Designing a nanobody against a PemK/MazF family toxin

This site poses a problem of mixed chemistry: nonpolar side chains on beta strands lie beside charged residues and polar loops. A binder must cover the nonpolar surface without leaving buried polar groups short of partners. The target is a type II toxin-antitoxin system PemK/MazF family toxin from Coriobacteriia, and the binder is a nanobody. All structures and changes in binding here come from computation, not measurement.

Target sequence: MTSSTPRLEQWEVWIAYVRFADNPNKGKARPVLVYNEDGDAYLCFKITSKIGDTPFKSIVLDDWKSLGLAKRSRLQLEPQYKIAKSEFGTRIGKASSELASRIEAEFRKLNGSTPS

Starting nanobody: EVQLVESGGGLVEAGGSLRLSCVASGLTFSKVHMAWFRQVPGQEREFVSHIDPDGGETYYADSVKGRFTISRDNAKNAMYLQMNELKPDDTAVYYCAAIRFRGITYREGKVEYFWGQGTQVTVSS

In silico complex, binder last:
């Protein structure tokens, strides 16, 4: 095997190294949803199986099995995580077009409308 | 040198069971992620299952969820795949993979992959 850079597409679910916001010298490999390429990195949404209270806007992933997840999970829409292309490990799934559309709609609500 | 050695493959009738094993050497097993992949000739390698270093989180492809169980025994440097309710579509070469995330405090981290040679699983109808 000679691959050193995984090929990533939008809406794929990967186990990737997510650095802690309050201590970015440390992190944990965990599920993320790939959103947009940003230079030599990707902007991603973090996936968590913790369903309890969170200050972050999130989407419950009822379709978790098709995403490769072990159990019902939450997609955190904020903050996004910038993850270097070299820090992605295992692709475990991909969001359906229906889920992708829902995520886009909810994420755009967070960025607000620009009334003229 | 990192070595991953799979075993437990073979021929089994549909509906049957097999247990695959992967024994690792040359790395700190309790610090790496482990996974199973499978490949049918002429197709891309397909994700099957992934297990975190302490065994706390496991992940499965939709096609195997509920039938396959990944586990690990860090004292033995071993990972396992229990495969139940096997179907002809499960026929493939199964590969053990070790995935090492190397975080560096001021530089970009990187992922290293280590692969076994594979073990054949054949499910007859």

Residues are numbered sequentially along each chain, not by an antibody scheme. Substitutions are always in the binder, and each variant is compared with the parent sequence, the best design up to that point.

Problem: What do R107T and E108D do in CDR3?

Solution: Predicted binding is essentially unchanged, and the parent sequence stays. Neither position touches the target steadily before or after, which may explain why removing one charge and shortening an acidic side chain matter little.

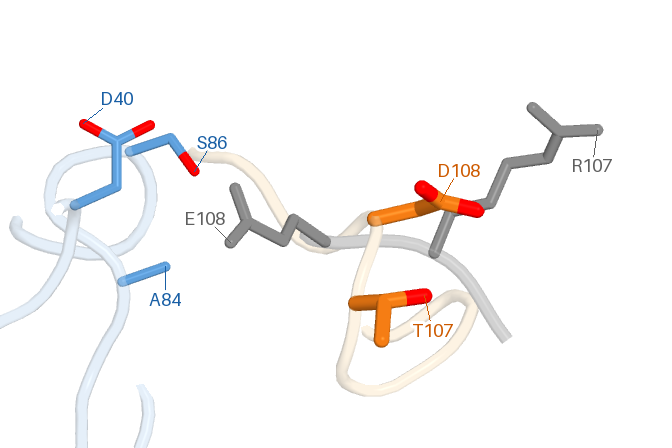
R107T and E108D near target Asp40, Ala84 and Ser86, with old side chains gray, new ones orange and target residues blue. Throughout, dashed lines are the polar contacts of just the one model drawn; the description keeps to bonds found in a majority of the models.

Problem: How does Y59Q in CDR2 fare with Y113G in CDR3?

Solution: The pair is predicted to be very damaging and is dropped. In the parent sequence, Tyr59 rests on target Ile15, Pro31 and Ile92, while Tyr113 hydrogen-bonds to the backbone of target Phe88 and Gly89. The variant has no reliable modelled pose, and either loss could be responsible.

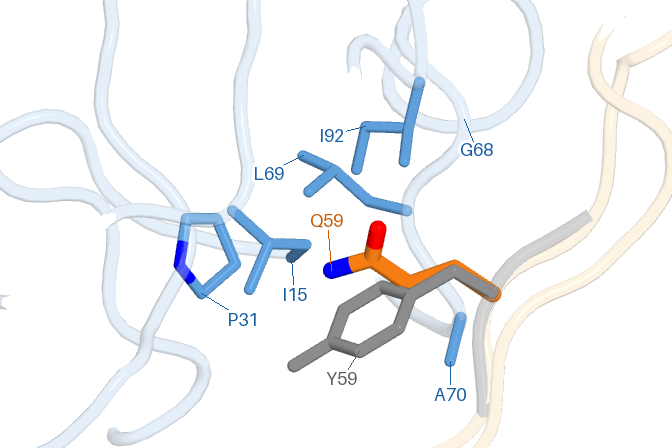
Y59Q near target Ile15, Pro31 and Ile92.

Problem: What follows from combining Y59L with F101Y in CDR3?

Solution: This variant is expected to reduce affinity sharply and is set aside. The parent's Phe101 lies against target Ile15, Ala16, Tyr17, Ala29 and Gly89, a largely nonpolar surface where a hydroxyl may be costly to bury. Tyr59 loses its ring too, and with no dependable pose the effects cannot be separated.

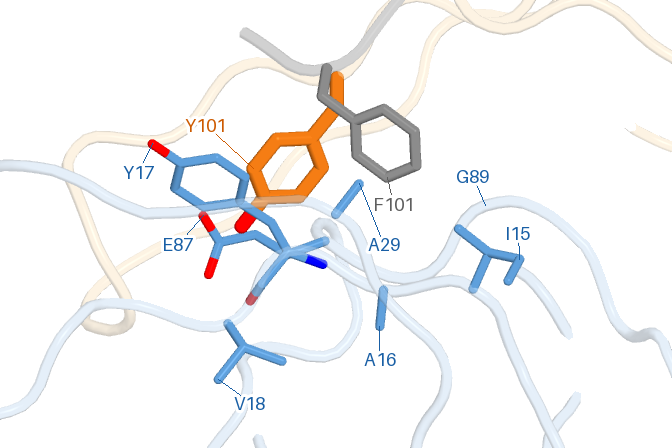
F101Y near target Ile15, Ala16, Tyr17, Ala29 and Gly89.

Problem: What is the effect of Y59I with K110Q in CDR3?

Solution: Predicted binding is greatly reduced, so neither is kept. No convincing pose emerges. Lys110 only grazes target Ser86 and Glu87 in the parent sequence, making the replacement of the well-packed Tyr59 the likelier cause.

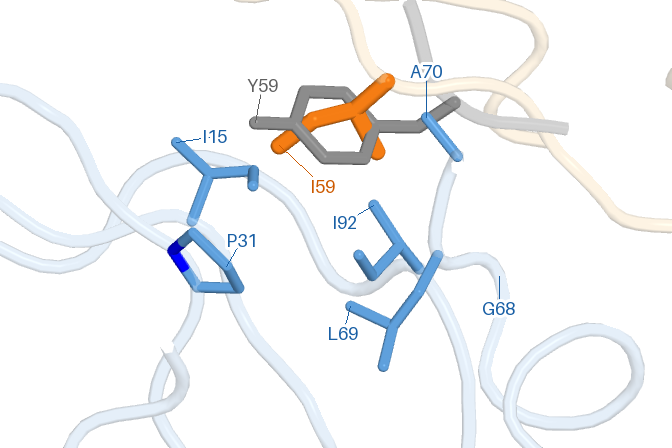
Y59I near target Ile15, Pro31 and Ile92.

Problem: How do Y106P and E108D in CDR3 compare with the parent sequence?

Solution: Together they are predicted to be advantageous, and the variant becomes the parent sequence. Tyr106 has no steady contact, whereas Pro106 sits against target Arg19 and Pro24. Binder Ile104 also reaches target Asn25, although Phe101 leaves target Ile15. Asp108 makes no steady contact, so proline is the more plausible contributor, though it is not tested alone.

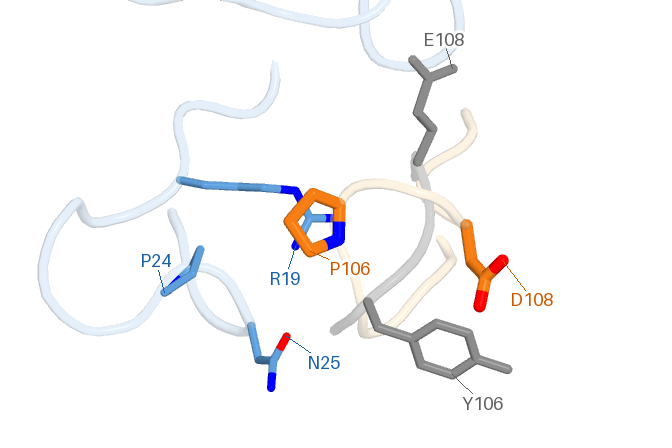
Y106P and E108D, with target Arg19, Pro24 and Asn25.

Problem: What happens with H33F in CDR1 and D108P in CDR3?

Solution: A large loss of affinity is expected, and both are discarded. His33 only brushes target Ile15 and Ala29, and Asp108 has no steady partner, so lost contacts do not explain why the variant lacks a reliable pose. Phenylalanine may crowd the interface, or proline may distort the loop.

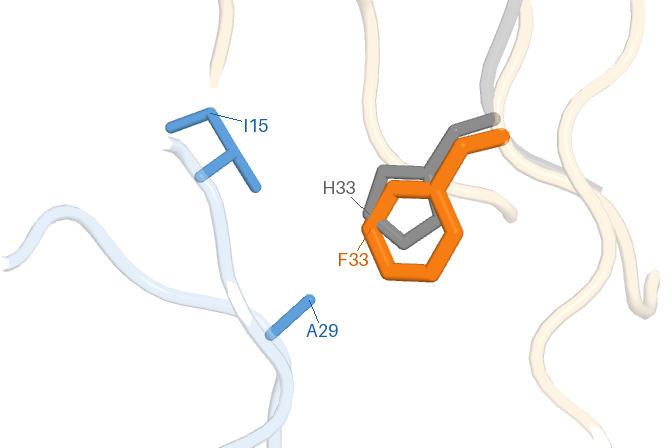
H33F near target Ile15 and Ala29.

Problem: What do P106A and Y113N do in CDR3?

Solution: They are predicted to be highly damaging, leaving the parent sequence in place. Ala106 keeps target Arg19 but loses Pro24, and binder Ile104 leaves target Asn25. Asn113 makes none of tyrosine's hydrogen bonds to target Phe88 and Gly89, probably because it is too short. Either substitution could contribute.

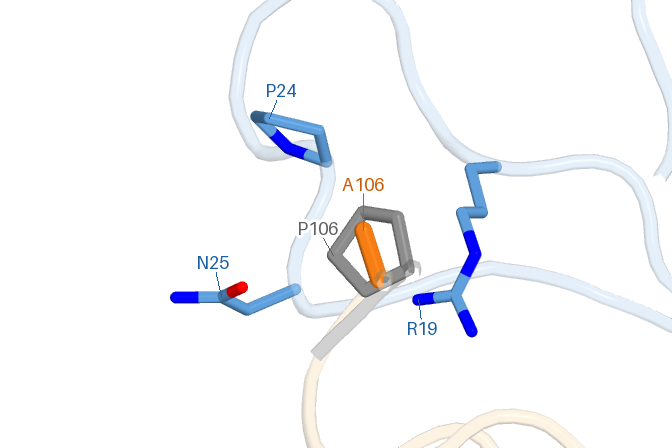
P106A near target Arg19, Pro24 and Asn25.

Problem: How does H50W in CDR2 fare with G103D in CDR3?

Solution: Predicted binding falls steeply, and the variant is not kept. The parent's His50 touches target Ile15 and hydrogen-bonds to target Thr90, an arrangement that bulky tryptophan may not fit. Gly103 lies just within reach of target Arg19, but without a trustworthy pose there is no evidence that aspartate pairs with it.

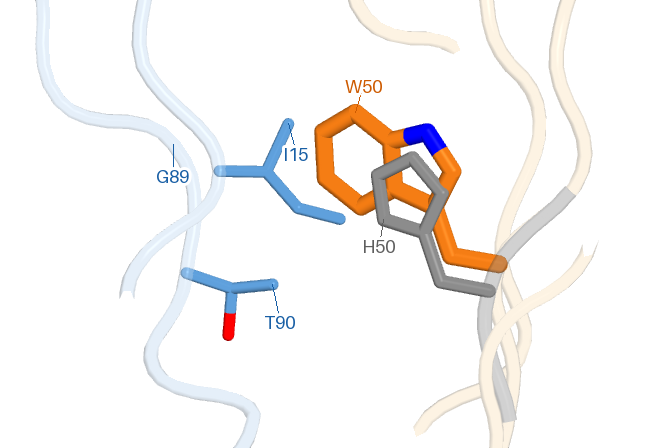
H50W near target Ile15, Gly89 and Thr90.

Problem: What is the effect of G103P alone?

Solution: It is expected to enhance affinity and joins the parent sequence. Where glycine only skims target Arg19, Pro103 packs against target Tyr17. Binder Phe101 regains target Ile15 and Tyr59 adds target Gly68, while Ile104 gives up a backbone hydrogen bond to target Arg19 and contact with Asn25. Proline probably helps by adding nonpolar contact and restraining the loop.

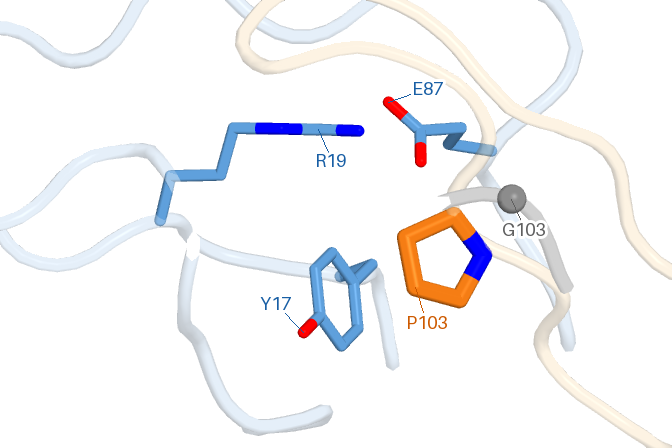
G103P near target Tyr17, Arg19 and Glu87.

Problem: What is the effect of Y59L alone?

Solution: This substitution is predicted to be severely damaging and is dropped. Tyr59 now spans target Ile15, Pro31, Gly68, Leu69 and Ile92, and with leucine no reliable pose remains. Hydrophobicity alone seems insufficient: the patch probably needs the reach and flat face of the ring, which fits the glutamine and isoleucine variants too.

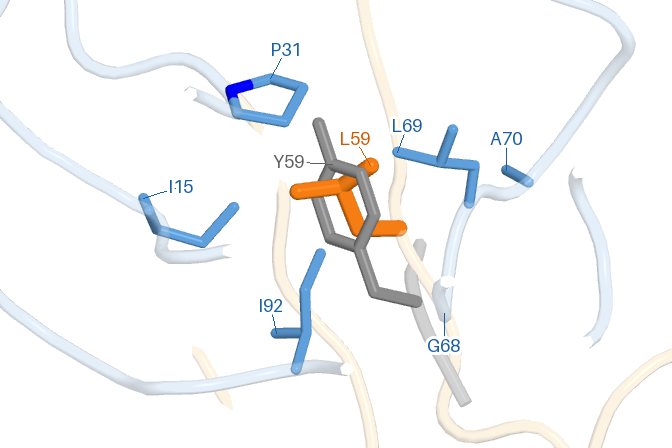
Y59L near target Ile15, Pro31, Gly68, Leu69 and Ile92.

Problem: What follows from P106S and V111A in CDR3?

Solution: Predicted binding is much reduced, so the parent sequence stands. Ser106 retains proline's contacts with target Arg19 and Pro24 and adds a backbone hydrogen bond to target Asn25. Ala111 keeps the backbone bond to target Ser86 but loses valine's packing on target Glu87 and Gly89, and binder Tyr59 leaves target Gly68. Lost packing, a looser loop or both may be responsible.

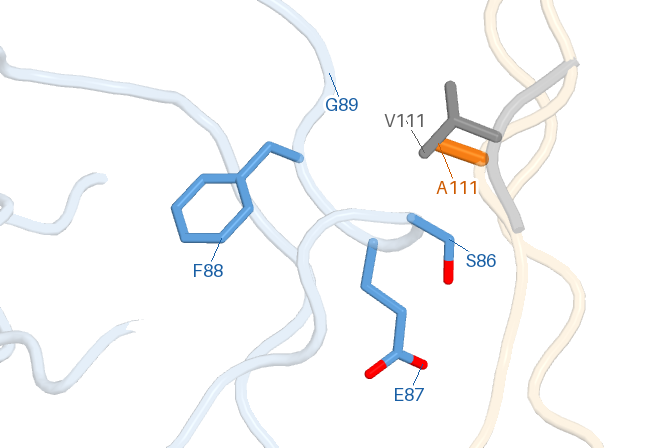
V111A near target Ser86, Glu87, Phe88 and Gly89.

Problem: How does Y59Q fare with T105D in CDR3?

Solution: Affinity is expected to drop greatly, and neither is retained. The variant cannot be placed with confidence. The parent's Thr105 bonds to target Arg19 through its backbone, which aspartate could also do in principle. Losing the Tyr59 ring may be explanation enough, leaving the effect of T105D unknown.

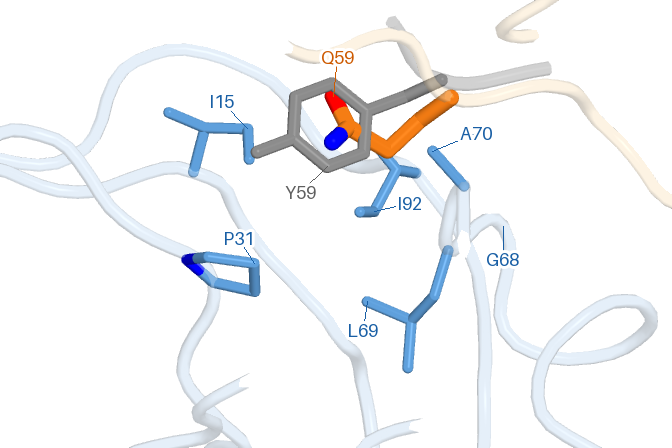
Y59Q near target Ile15, Pro31, Gly68, Leu69 and Ile92.

Problem: What do F101Y and G109L do in CDR3?

Solution: The combination is predicted to be strongly damaging and is set aside. Tyr101 hydrogen-bonds to the backbone of target Ile15 but no longer packs on Ile15 or Ala16. Leu109 gains packing on target Tyr17 and Glu87 but loses glycine's backbone bond to target Ser86. Binder Arg107 and Val111 gain contacts, while Pro103, Thr105 and Pro106 lose theirs with target Tyr17, Arg19 and Pro24, respectively. The added bulk appears to displace the loop.

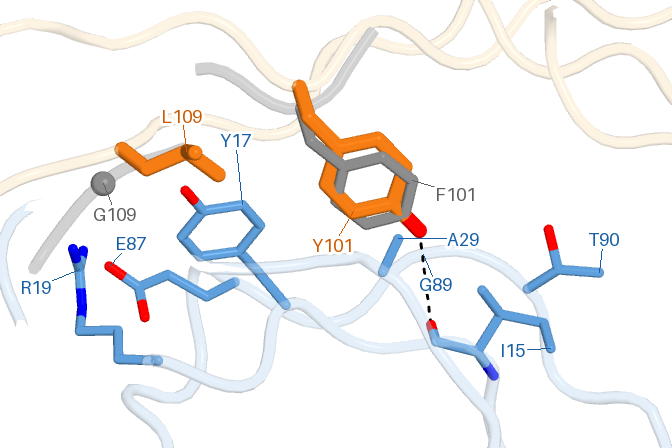
F101Y and G109L near target Ile15, Tyr17, Ala29, Glu87 and Gly89.

Problem: What is the effect of K110L alone?

Solution: It is predicted to be tolerated, with no clear gain, so the parent sequence keeps lysine. Both side chains make only glancing contact with target Ser86 and Glu87, suggesting that charge here matters little.

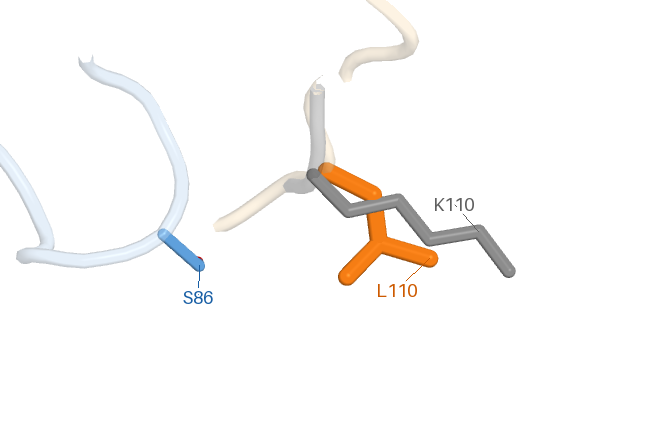
K110L near target Ser86.

Problem: What follows from D108T and Y113R in CDR3?

Solution: Predicted binding is improved, and both are carried forward. Thr108 keeps a backbone hydrogen bond to target Arg19 and loses aspartate's bond to target Ser86, but removes a negative charge close to target Glu87. Arg113 preserves tyrosine's bonds to the backbone of target Phe88 and Gly89, adds one to the backbone of target Ser4, and packs on target Pro6 in place of Gly89. Reduced repulsion and longer reach may both help.

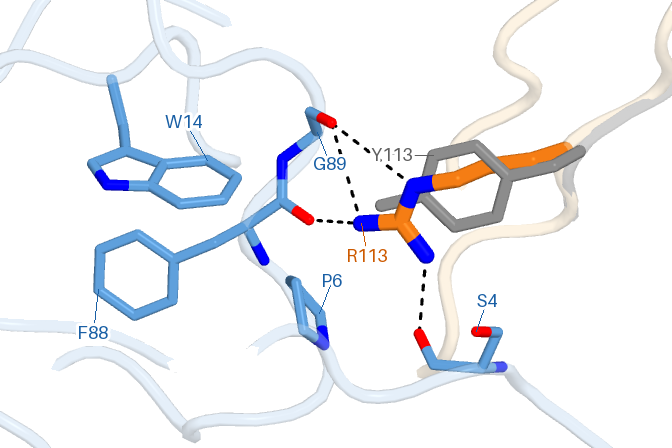
Y113R near target Ser4, Pro6, Phe88 and Gly89.

This last variant is the best overall. It differs from the start by G103P, Y106P, E108T and Y113R, has a confidently modelled interface, and is predicted to bind far better.

Final nanobody: EVQLVESGGGLVEAGGSLRLSCVASGLTFSKVHMAWFRQVPGQEREFVSHIDPDGGETYYADSVKGRFTISRDNAKNAMYLQMNELKPDDTAVYYCAAIRFRPITPRTGKVERFWGQGTQVTVSS

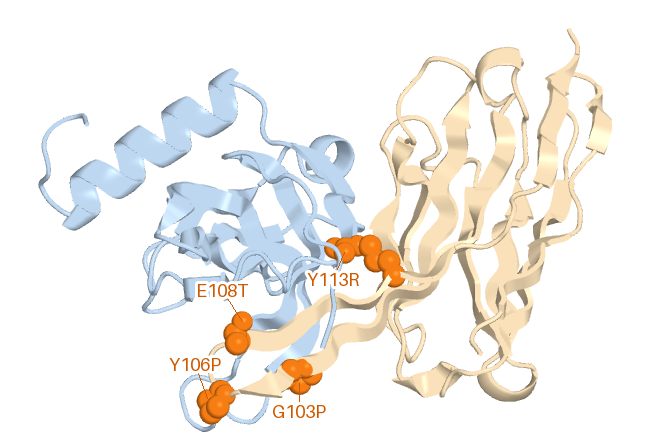
The final complex, with the target pale blue, the binder pale orange and side chains that differ from the start as orange spheres.

The predictions favor aromatic cover for the target's nonpolar surface: binder Tyr59 over Ile15, Pro31 and Ile92, and binder Phe101 over Ile15, Tyr17 and Ala29. Binder His50 and framework Phe47 complete this cover around target Thr90. In CDR3, they favor Pro103 against target Tyr17, Pro106 against target Pro24, and backbone hydrogen bonds to target Arg19, Ser86 and Glu87, with a small Gly109 and a branched Val111. Binder position 113 appears to need a long hydrogen-bond donor that reaches the backbone of target Phe88 and Gly89, while position 110 seems permissive.

The predictions argue most clearly against losing the ring at binder position 59. With less certainty, since these substitutions come in pairs, they also disfavor shorter side chains at 111 and 113, added bulk at 33, 50 and 109, a hydroxyl at 101, and an acidic residue at 108 near target Glu87.